Nanobody variants against a MinD family ATPase domain protein

The starting design was a 123-residue nanobody (VHH), modelled with all three CDR loops against a MinD family ATPase domain protein from Bacillales. The structures and binding changes described here were predicted by computation, not observed in experiments.

Target sequence: MEDSYTSYATLEQVERFDYITIDLENKFFYIEVVDIKTSKVLLGVSLDLQKNKTVVNGDIEKYRTLQIDDLLAGFKITAQLCIDHNLRNQDELWAFIEKN

Starting design: DVQLVESGGGLVQPGGSLRLSCAASGFTLSYHNMGWFRQAPGKEREFIGAIASLDGFTFYAISEKGRFTISRDNSKNTLYLQMNSLRPEDTAVYYCAKFSSRYRYDLEDVAYWGQGTLVTVSS

The predicted pose of the binder on its target:
Amino acid sequence: MEDSYTSYATLEQVERFDYITIDLENKFFYIEVVDIKTSKVLLGVSLDLQKNKTVVNGDIEKYRTLQIDDLLAGFKITAQLCIDHNLRNQDELWAFIEKN
Amino acid sequence: DVQLVESGGGLVQPGGSLRLSCAASGFTLSYHNMGWFRQAPGKEREFIGAIASLDGFTFYAISEKGRFTISRDNSKNTLYLQMNSLRPEDTAVYYCAKFSSRYRYDLEDVAYWGQGTLVTVSS
């Protein structure tokens, strides 16, 4: 019997979020939801916070459950964080997170 | 400096409930992946579950599904573990953890541990 019952388990998110566009002047953001194993873009999300408009491209039916609204809420929180702290790209965002 | 302080442990009867707290200082708790682990006497430290940075999505070790709930209160910079339907085998020291990784919740990716709080479930 192989030892699959170690005292800890590897838990990985199956998706990552890439903040491709962070435009603080126009308060516009473009985020890709990417499958970590395949690097396939599953969803593209455009947030225009000046116009309060969200556009989602991709197979929304896979995310029709509880996650699509949670995903969008999380992106809006992160976008506002970028605005509040003048974080102009993904590298600055992650560096800020790591320092705080 | 980063500090995690667990509290709320104690003696509880089987079937009982406890809520553990982890007060964080030196960093903003909601910006980081945070988790709970436990260690029973003579055993290795075991993952219970985690809460993701920013959006607060939670996930749990399969064996703990349905009995334990992780939450946080960002205004108090505090992480919680609600434990229900406790059993004697839940007796352990419970640890709060701050992960360094954005995508992994491995023991090796814990940057900081709390001191632990003892939970004893009497038979």

Residues are numbered sequentially along each chain, not by an antibody scheme. In CDR1, Thr28 hydrogen-bonded to target Asn100, while Tyr31 and His32 covered a patch formed by target Leu81, Phe96, Ile97 and Asn100. In CDR2, Leu54 lay against target Thr78 and Ile97, and Asp55 against target Gly74. CDR3 ran along the target from Thr10 to Gln13, with its Arg102 reaching target Trp94 and forming a salt bridge to target Glu98. Framework Phe47 touched target Leu11.

Each mutant was made from, and compared with, the best design up to that point, called the parent sequence.

1. Y105F removed the hydroxyl from a CDR3 tyrosine that hydrogen-bonded to target Gln13 and met target Leu11 through both packing and a backbone hydrogen bond. Predicted affinity was about level, and the parent sequence was kept. Phe105 lay against target Tyr8 and Leu11 and made a backbone hydrogen bond to Tyr8, while binder Phe47 parted from Leu11. The new contacts may have offset the lost ones.

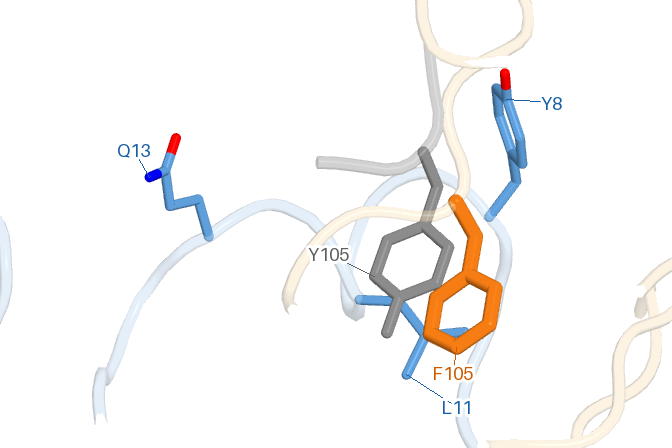
Y105F beside target Tyr8, Leu11 and Gln13, with the old side chain gray, the new one orange and target residues blue. These views use one predicted model apiece and draw its polar contacts as dashes; only those that persist from model to model count as bonds in the text.

2. D106G took away a CDR3 side chain that hydrogen-bonded to target Thr10. The mutant was predicted to bind better and became the parent sequence. Gly106 only grazed target Leu11, so new contacts did not explain the gain. Glycine may have eased the loop's conformation, or removed an unwelcome negative charge near an acidic target.

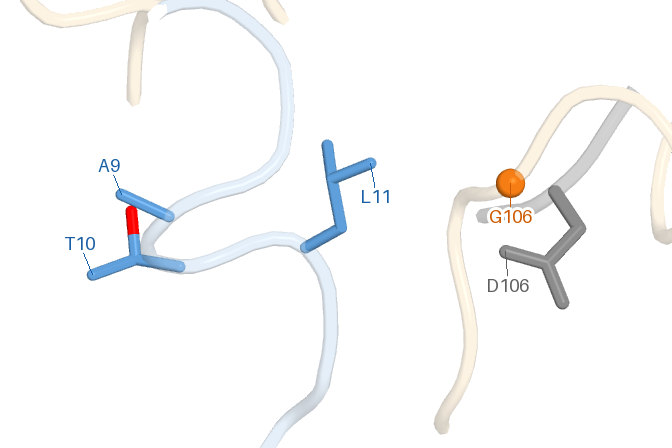
D106G with target Ala9, Thr10 and Leu11.

3. D55N put a neutral amide in place of the CDR2 aspartate resting on target Gly74. Predicted affinity rose, and the parent sequence became D106G+D55N. Asn55 made only light contact with target Phe17 and Gly74, and binder Tyr31 lost its packing against target Ile97. A plausible reason was that an amide costs less to shield from water than an unpaired carboxylate.

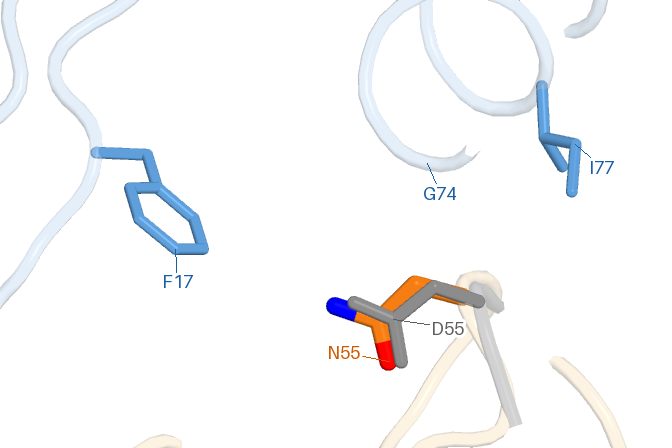
D55N with target Phe17, Gly74 and Ile77.

4. F27E introduced an acid at a CDR1 phenylalanine that just brushed target Asn100. It scored far below the parent sequence. The mutant could not be placed reliably on the target, leaving its contacts unknown. Phenylalanine here often packs into the nanobody itself, so the edit may have undermined the shape of CDR1.

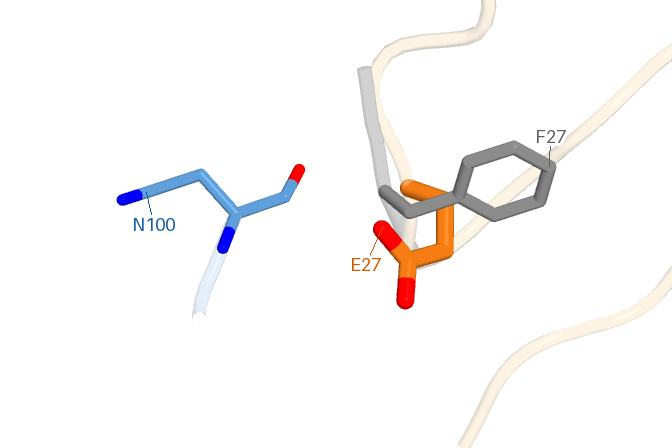
F27E laid onto the pose of the parent sequence, with target Asn100.

5. R102N shortened the CDR3 arginine that lay against target Trp94 and, in this parent sequence, no longer showed the salt bridge to target Glu98. The calculation strongly disfavored the edit. Asn102 still touched Trp94, suggesting that contact alone was not enough. Arginine's reach and positive charge, well suited to an aromatic ring near acidic residues, probably mattered.

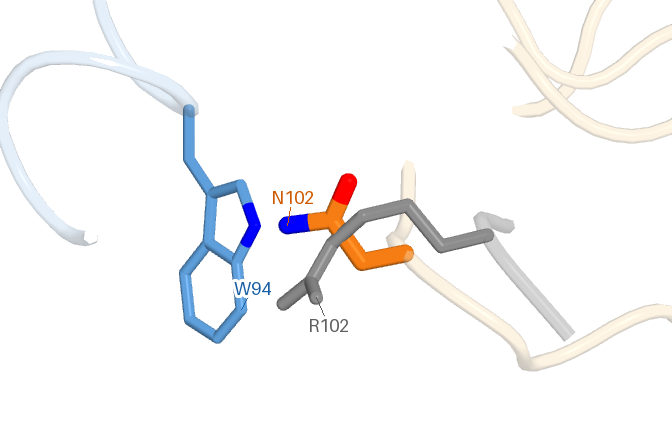
R102N with target Trp94.

6. G106L added a bulky hydrophobic side chain where the CDR3 glycine had no consistent contact with the target. Predicted affinity fell. Leu106 packed against target Ala9 and Glu12, but the nanobody sat differently. Making room for leucine, or losing glycine's backbone freedom, may have cost more than the added packing returned.

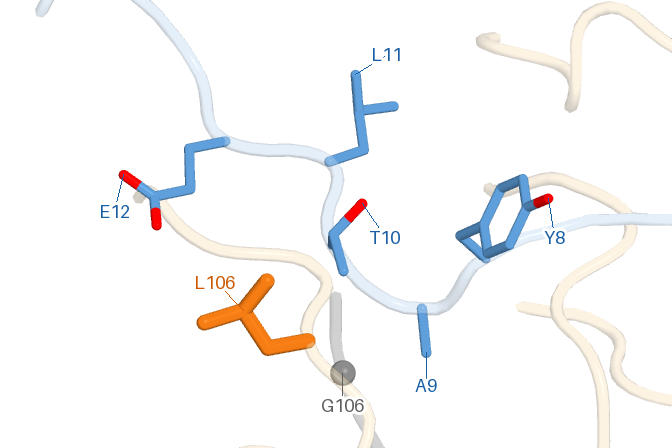
G106L with target Tyr8, Ala9, Thr10, Leu11 and Glu12.

7. R104M exchanged the CDR3 arginine lying against target Glu12 for a long, uncharged residue. This mutant was predicted to bind much worse. Met104 kept the Glu12 contact, and binder Tyr31 regained target Ile97. The likely loss was the positive charge beside an acidic residue, although no salt bridge had been modelled there.

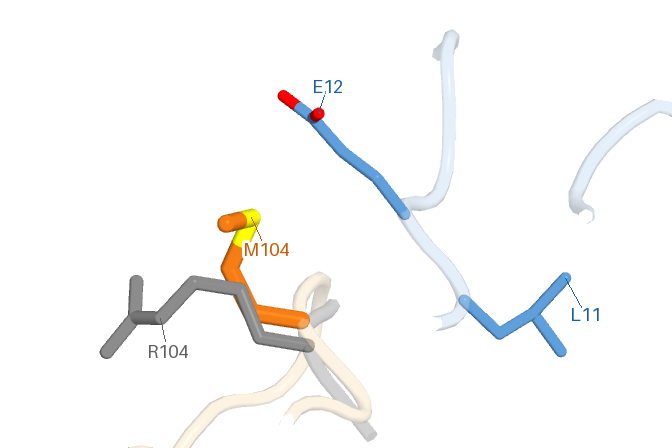
R104M with target Leu11 and Glu12.

8. Y103D replaced a CDR3 tyrosine that paired backbone to backbone with target Gln13 and packed against target Gln13, Arg16 and Ile36. The mutant scored below the parent sequence. Asp103 only skimmed Gln13 and Ile36, and the binder moved on the target. A short, charged side chain probably could not cover the surface that the ring had occupied.

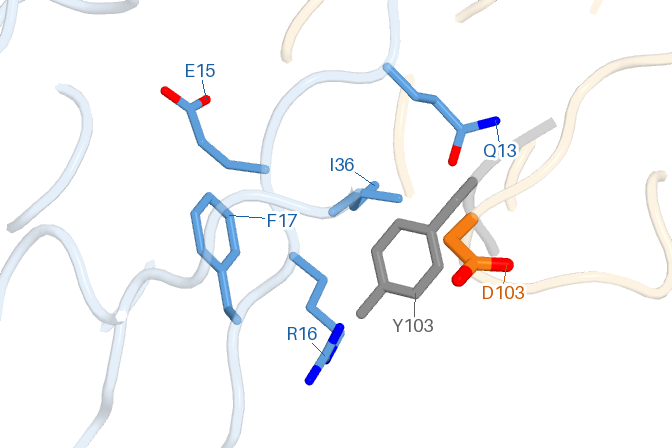
Y103D with target Gln13, Glu15, Arg16, Phe17 and Ile36.

9. R102V placed a small, branched hydrophobic residue where the binder's arginine met target Trp94. Predicted affinity fell sharply. Val102 hardly reached the tryptophan, the binding pose changed, and binder Tyr105 lost its backbone hydrogen bond with target Leu11. Valine appeared too short for this site, with effects that spread along CDR3.

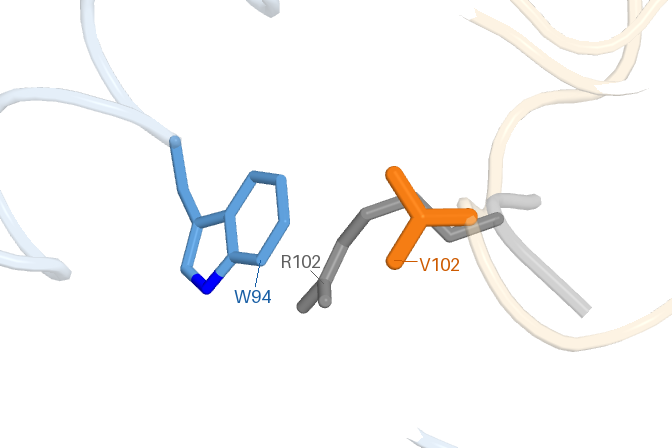
R102V with target Trp94.

10. F57Y added a hydroxyl to the CDR2 phenylalanine that rested against target Asp70 in the parent sequence. The edit was disfavored by the calculation. Tyr57 lay against target Leu66 instead, and binder Tyr31 recovered its contact with target Ile97. The hydroxyl may have pushed the ring into a less suitable position.

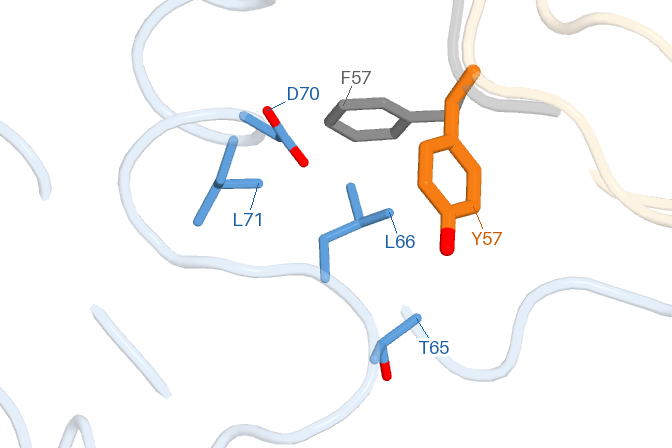
F57Y with target Thr65, Leu66, Asp70 and Leu71.

11. Y103R put a flexible, positive side chain in place of the CDR3 ring that touched target Gln13, Arg16 and Ile36. The result was predicted to bind worse. Arg103 held the backbone pairing and the packing with Gln13 and Ile36, but not the contact with Arg16. Repulsion between the two arginines, or simply the absence of the ring, could have accounted for this.

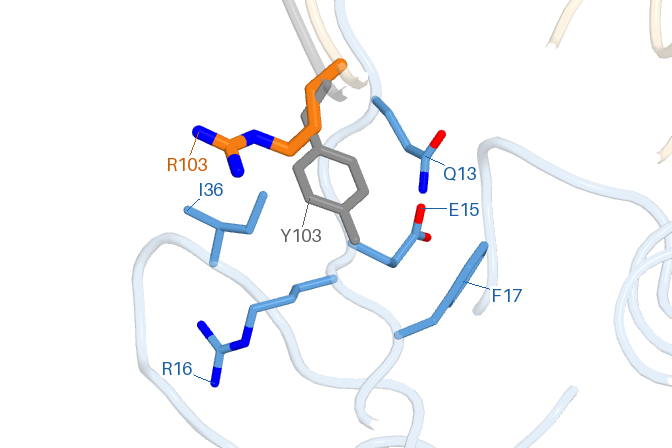
Y103R with target Gln13, Glu15, Arg16, Phe17 and Ile36.

12. Y103E set a glutamate at the same position, where tyrosine spanned target Gln13, Arg16 and Ile36. Predicted affinity fell. Glu103 preserved the backbone hydrogen bond with Gln13 but packed only against Ile36, and it formed no salt bridge to Arg16. A complementary charge seemed a poor substitute for the broad aromatic surface.

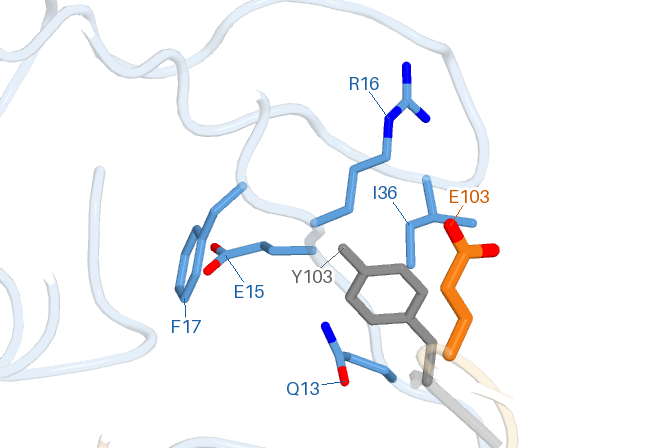
Y103E with target Gln13, Glu15, Arg16, Phe17 and Ile36.

13. H32W enlarged a CDR1 histidine that hydrogen-bonded to the backbone of target Ile97 and nestled against that residue and target Asn100. It was heavily disfavored by the calculation. No dependable arrangement of the complex emerged, so there were no new contacts to interpret. Tryptophan may have been too large for the site and unable to reproduce the hydrogen bond.

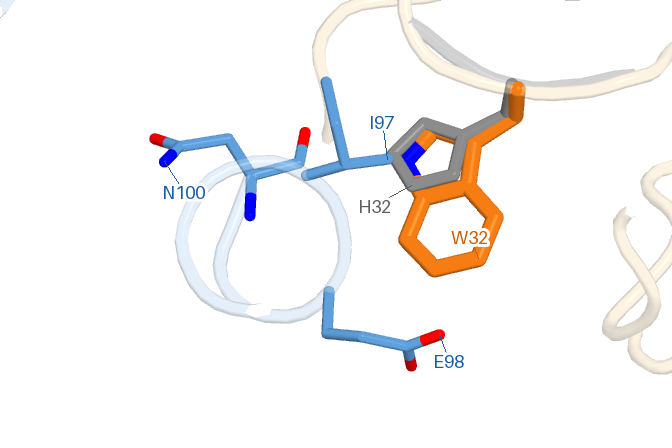
H32W with target Ile97, Glu98 and Asn100.

14. F57D swapped the CDR2 ring beside target Asp70 for a carboxylate. This mutant scored far below the parent sequence. Asp57 sat close to the like charge of Asp70, and binder Leu54 lost contact with target Leu81, although binder Tyr31 regained target Ile97. Repulsion on top of lost packing would explain why aspartate cost more here than tyrosine.

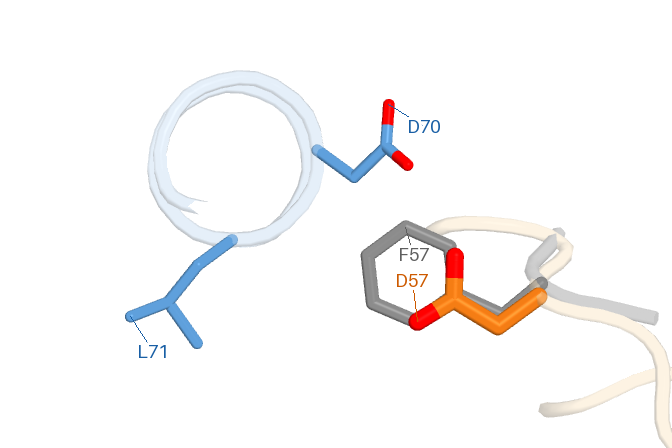
F57D with target Asp70 and Leu71.

15. Y103N substituted a small neutral amide for the binder tyrosine lying across target Gln13, Arg16 and Ile36. The calculation disfavored it. Asn103 retained backbone pairing and packing with Gln13 but reached neither Arg16 nor Ile36. Since neutral, acidic and basic replacements all fell short, the missing ring was the likeliest common cause.

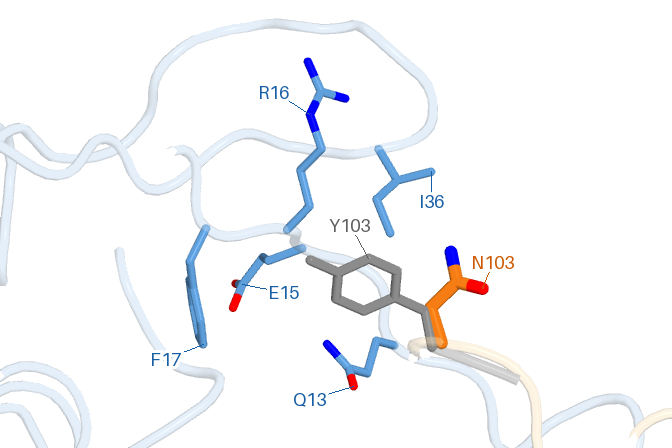
Y103N with target Gln13, Glu15, Arg16, Phe17 and Ile36.

16. R102L changed the binder arginine on target Trp94 to leucine. The mutant was predicted to bind far worse. Leu102 left the tryptophan and made only glancing contact with target Gln13, while binder Tyr105 lost its hydrogen bond to Gln13. A larger hydrophobic group than valine apparently still could not do arginine's job.

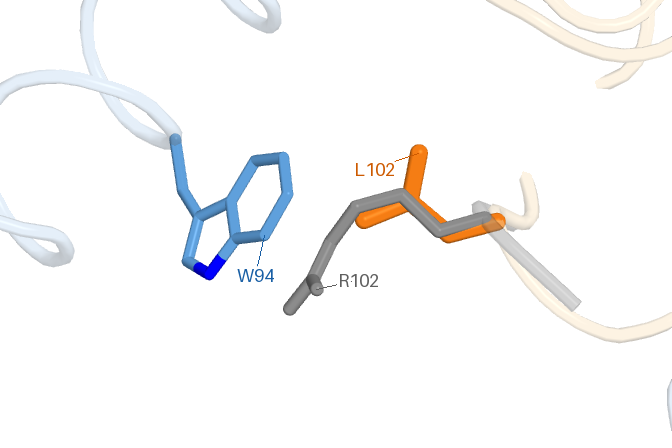
R102L with target Trp94.

17. R102I put isoleucine in place of the same arginine against target Trp94. Predicted affinity fell steeply. Ile102 did pack against the tryptophan, but the nanobody shifted and its Tyr105 no longer hydrogen-bonded to target Gln13. Like the other replacements here, isoleucine lacked both arginine's length and its charge, and either could have been responsible.

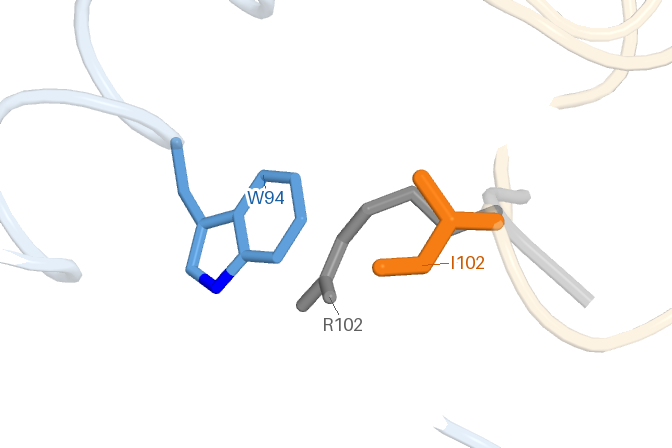
R102I with target Trp94.

The best design overall was D106G+D55N, from mutant 3, and no other edit was carried forward. It scored far above the starting design, and its interface was predicted with moderate confidence.

Final design: DVQLVESGGGLVQPGGSLRLSCAASGFTLSYHNMGWFRQAPGKEREFIGAIASLNGFTFYAISEKGRFTISRDNSKNTLYLQMNSLRPEDTAVYYCAKFSSRYRYGLEDVAYWGQGTLVTVSS

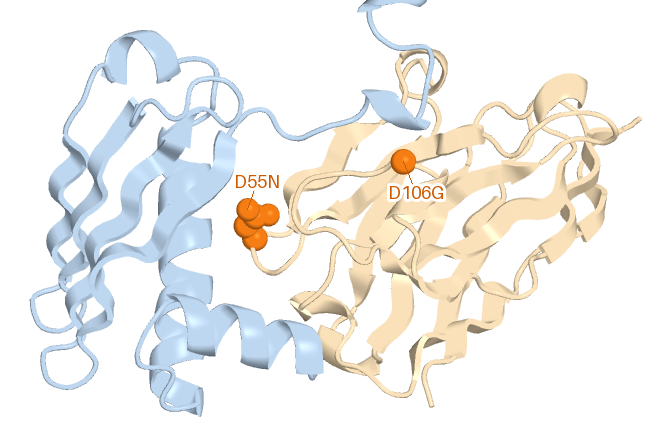
The whole final complex, with the target pale blue, the binder pale orange and the edits D55N and D106G as orange spheres.

Against this target, the predictions favored a CDR3 that paired its backbone with target Gln13 and Leu11 through binder positions 103 and 105. Position 103 did best with tyrosine spanning target Gln13, Arg16 and Ile36, while position 105 accepted tyrosine or phenylalanine. Arginine was strongly preferred at binder position 102, against target Trp94, and at 104, beside target Glu12. In the other loops, the predictions favored compact, hydrogen-bonding His32 and phenylalanine at positions 27 and 57. Binder Thr28, Tyr31, Phe47 and Leu54 also formed part of the interface, but were not varied.

The predicted gains came from replacing aspartates, with a neutral amide at binder position 55 and glycine at 106. The calculations argued against acids at binder positions 27, 57 and 103, added bulk at 32 and 106, a hydroxyl on the ring at 57, and uncharged replacements for Arg102 or Arg104, even where the replacement still touched the same target residue.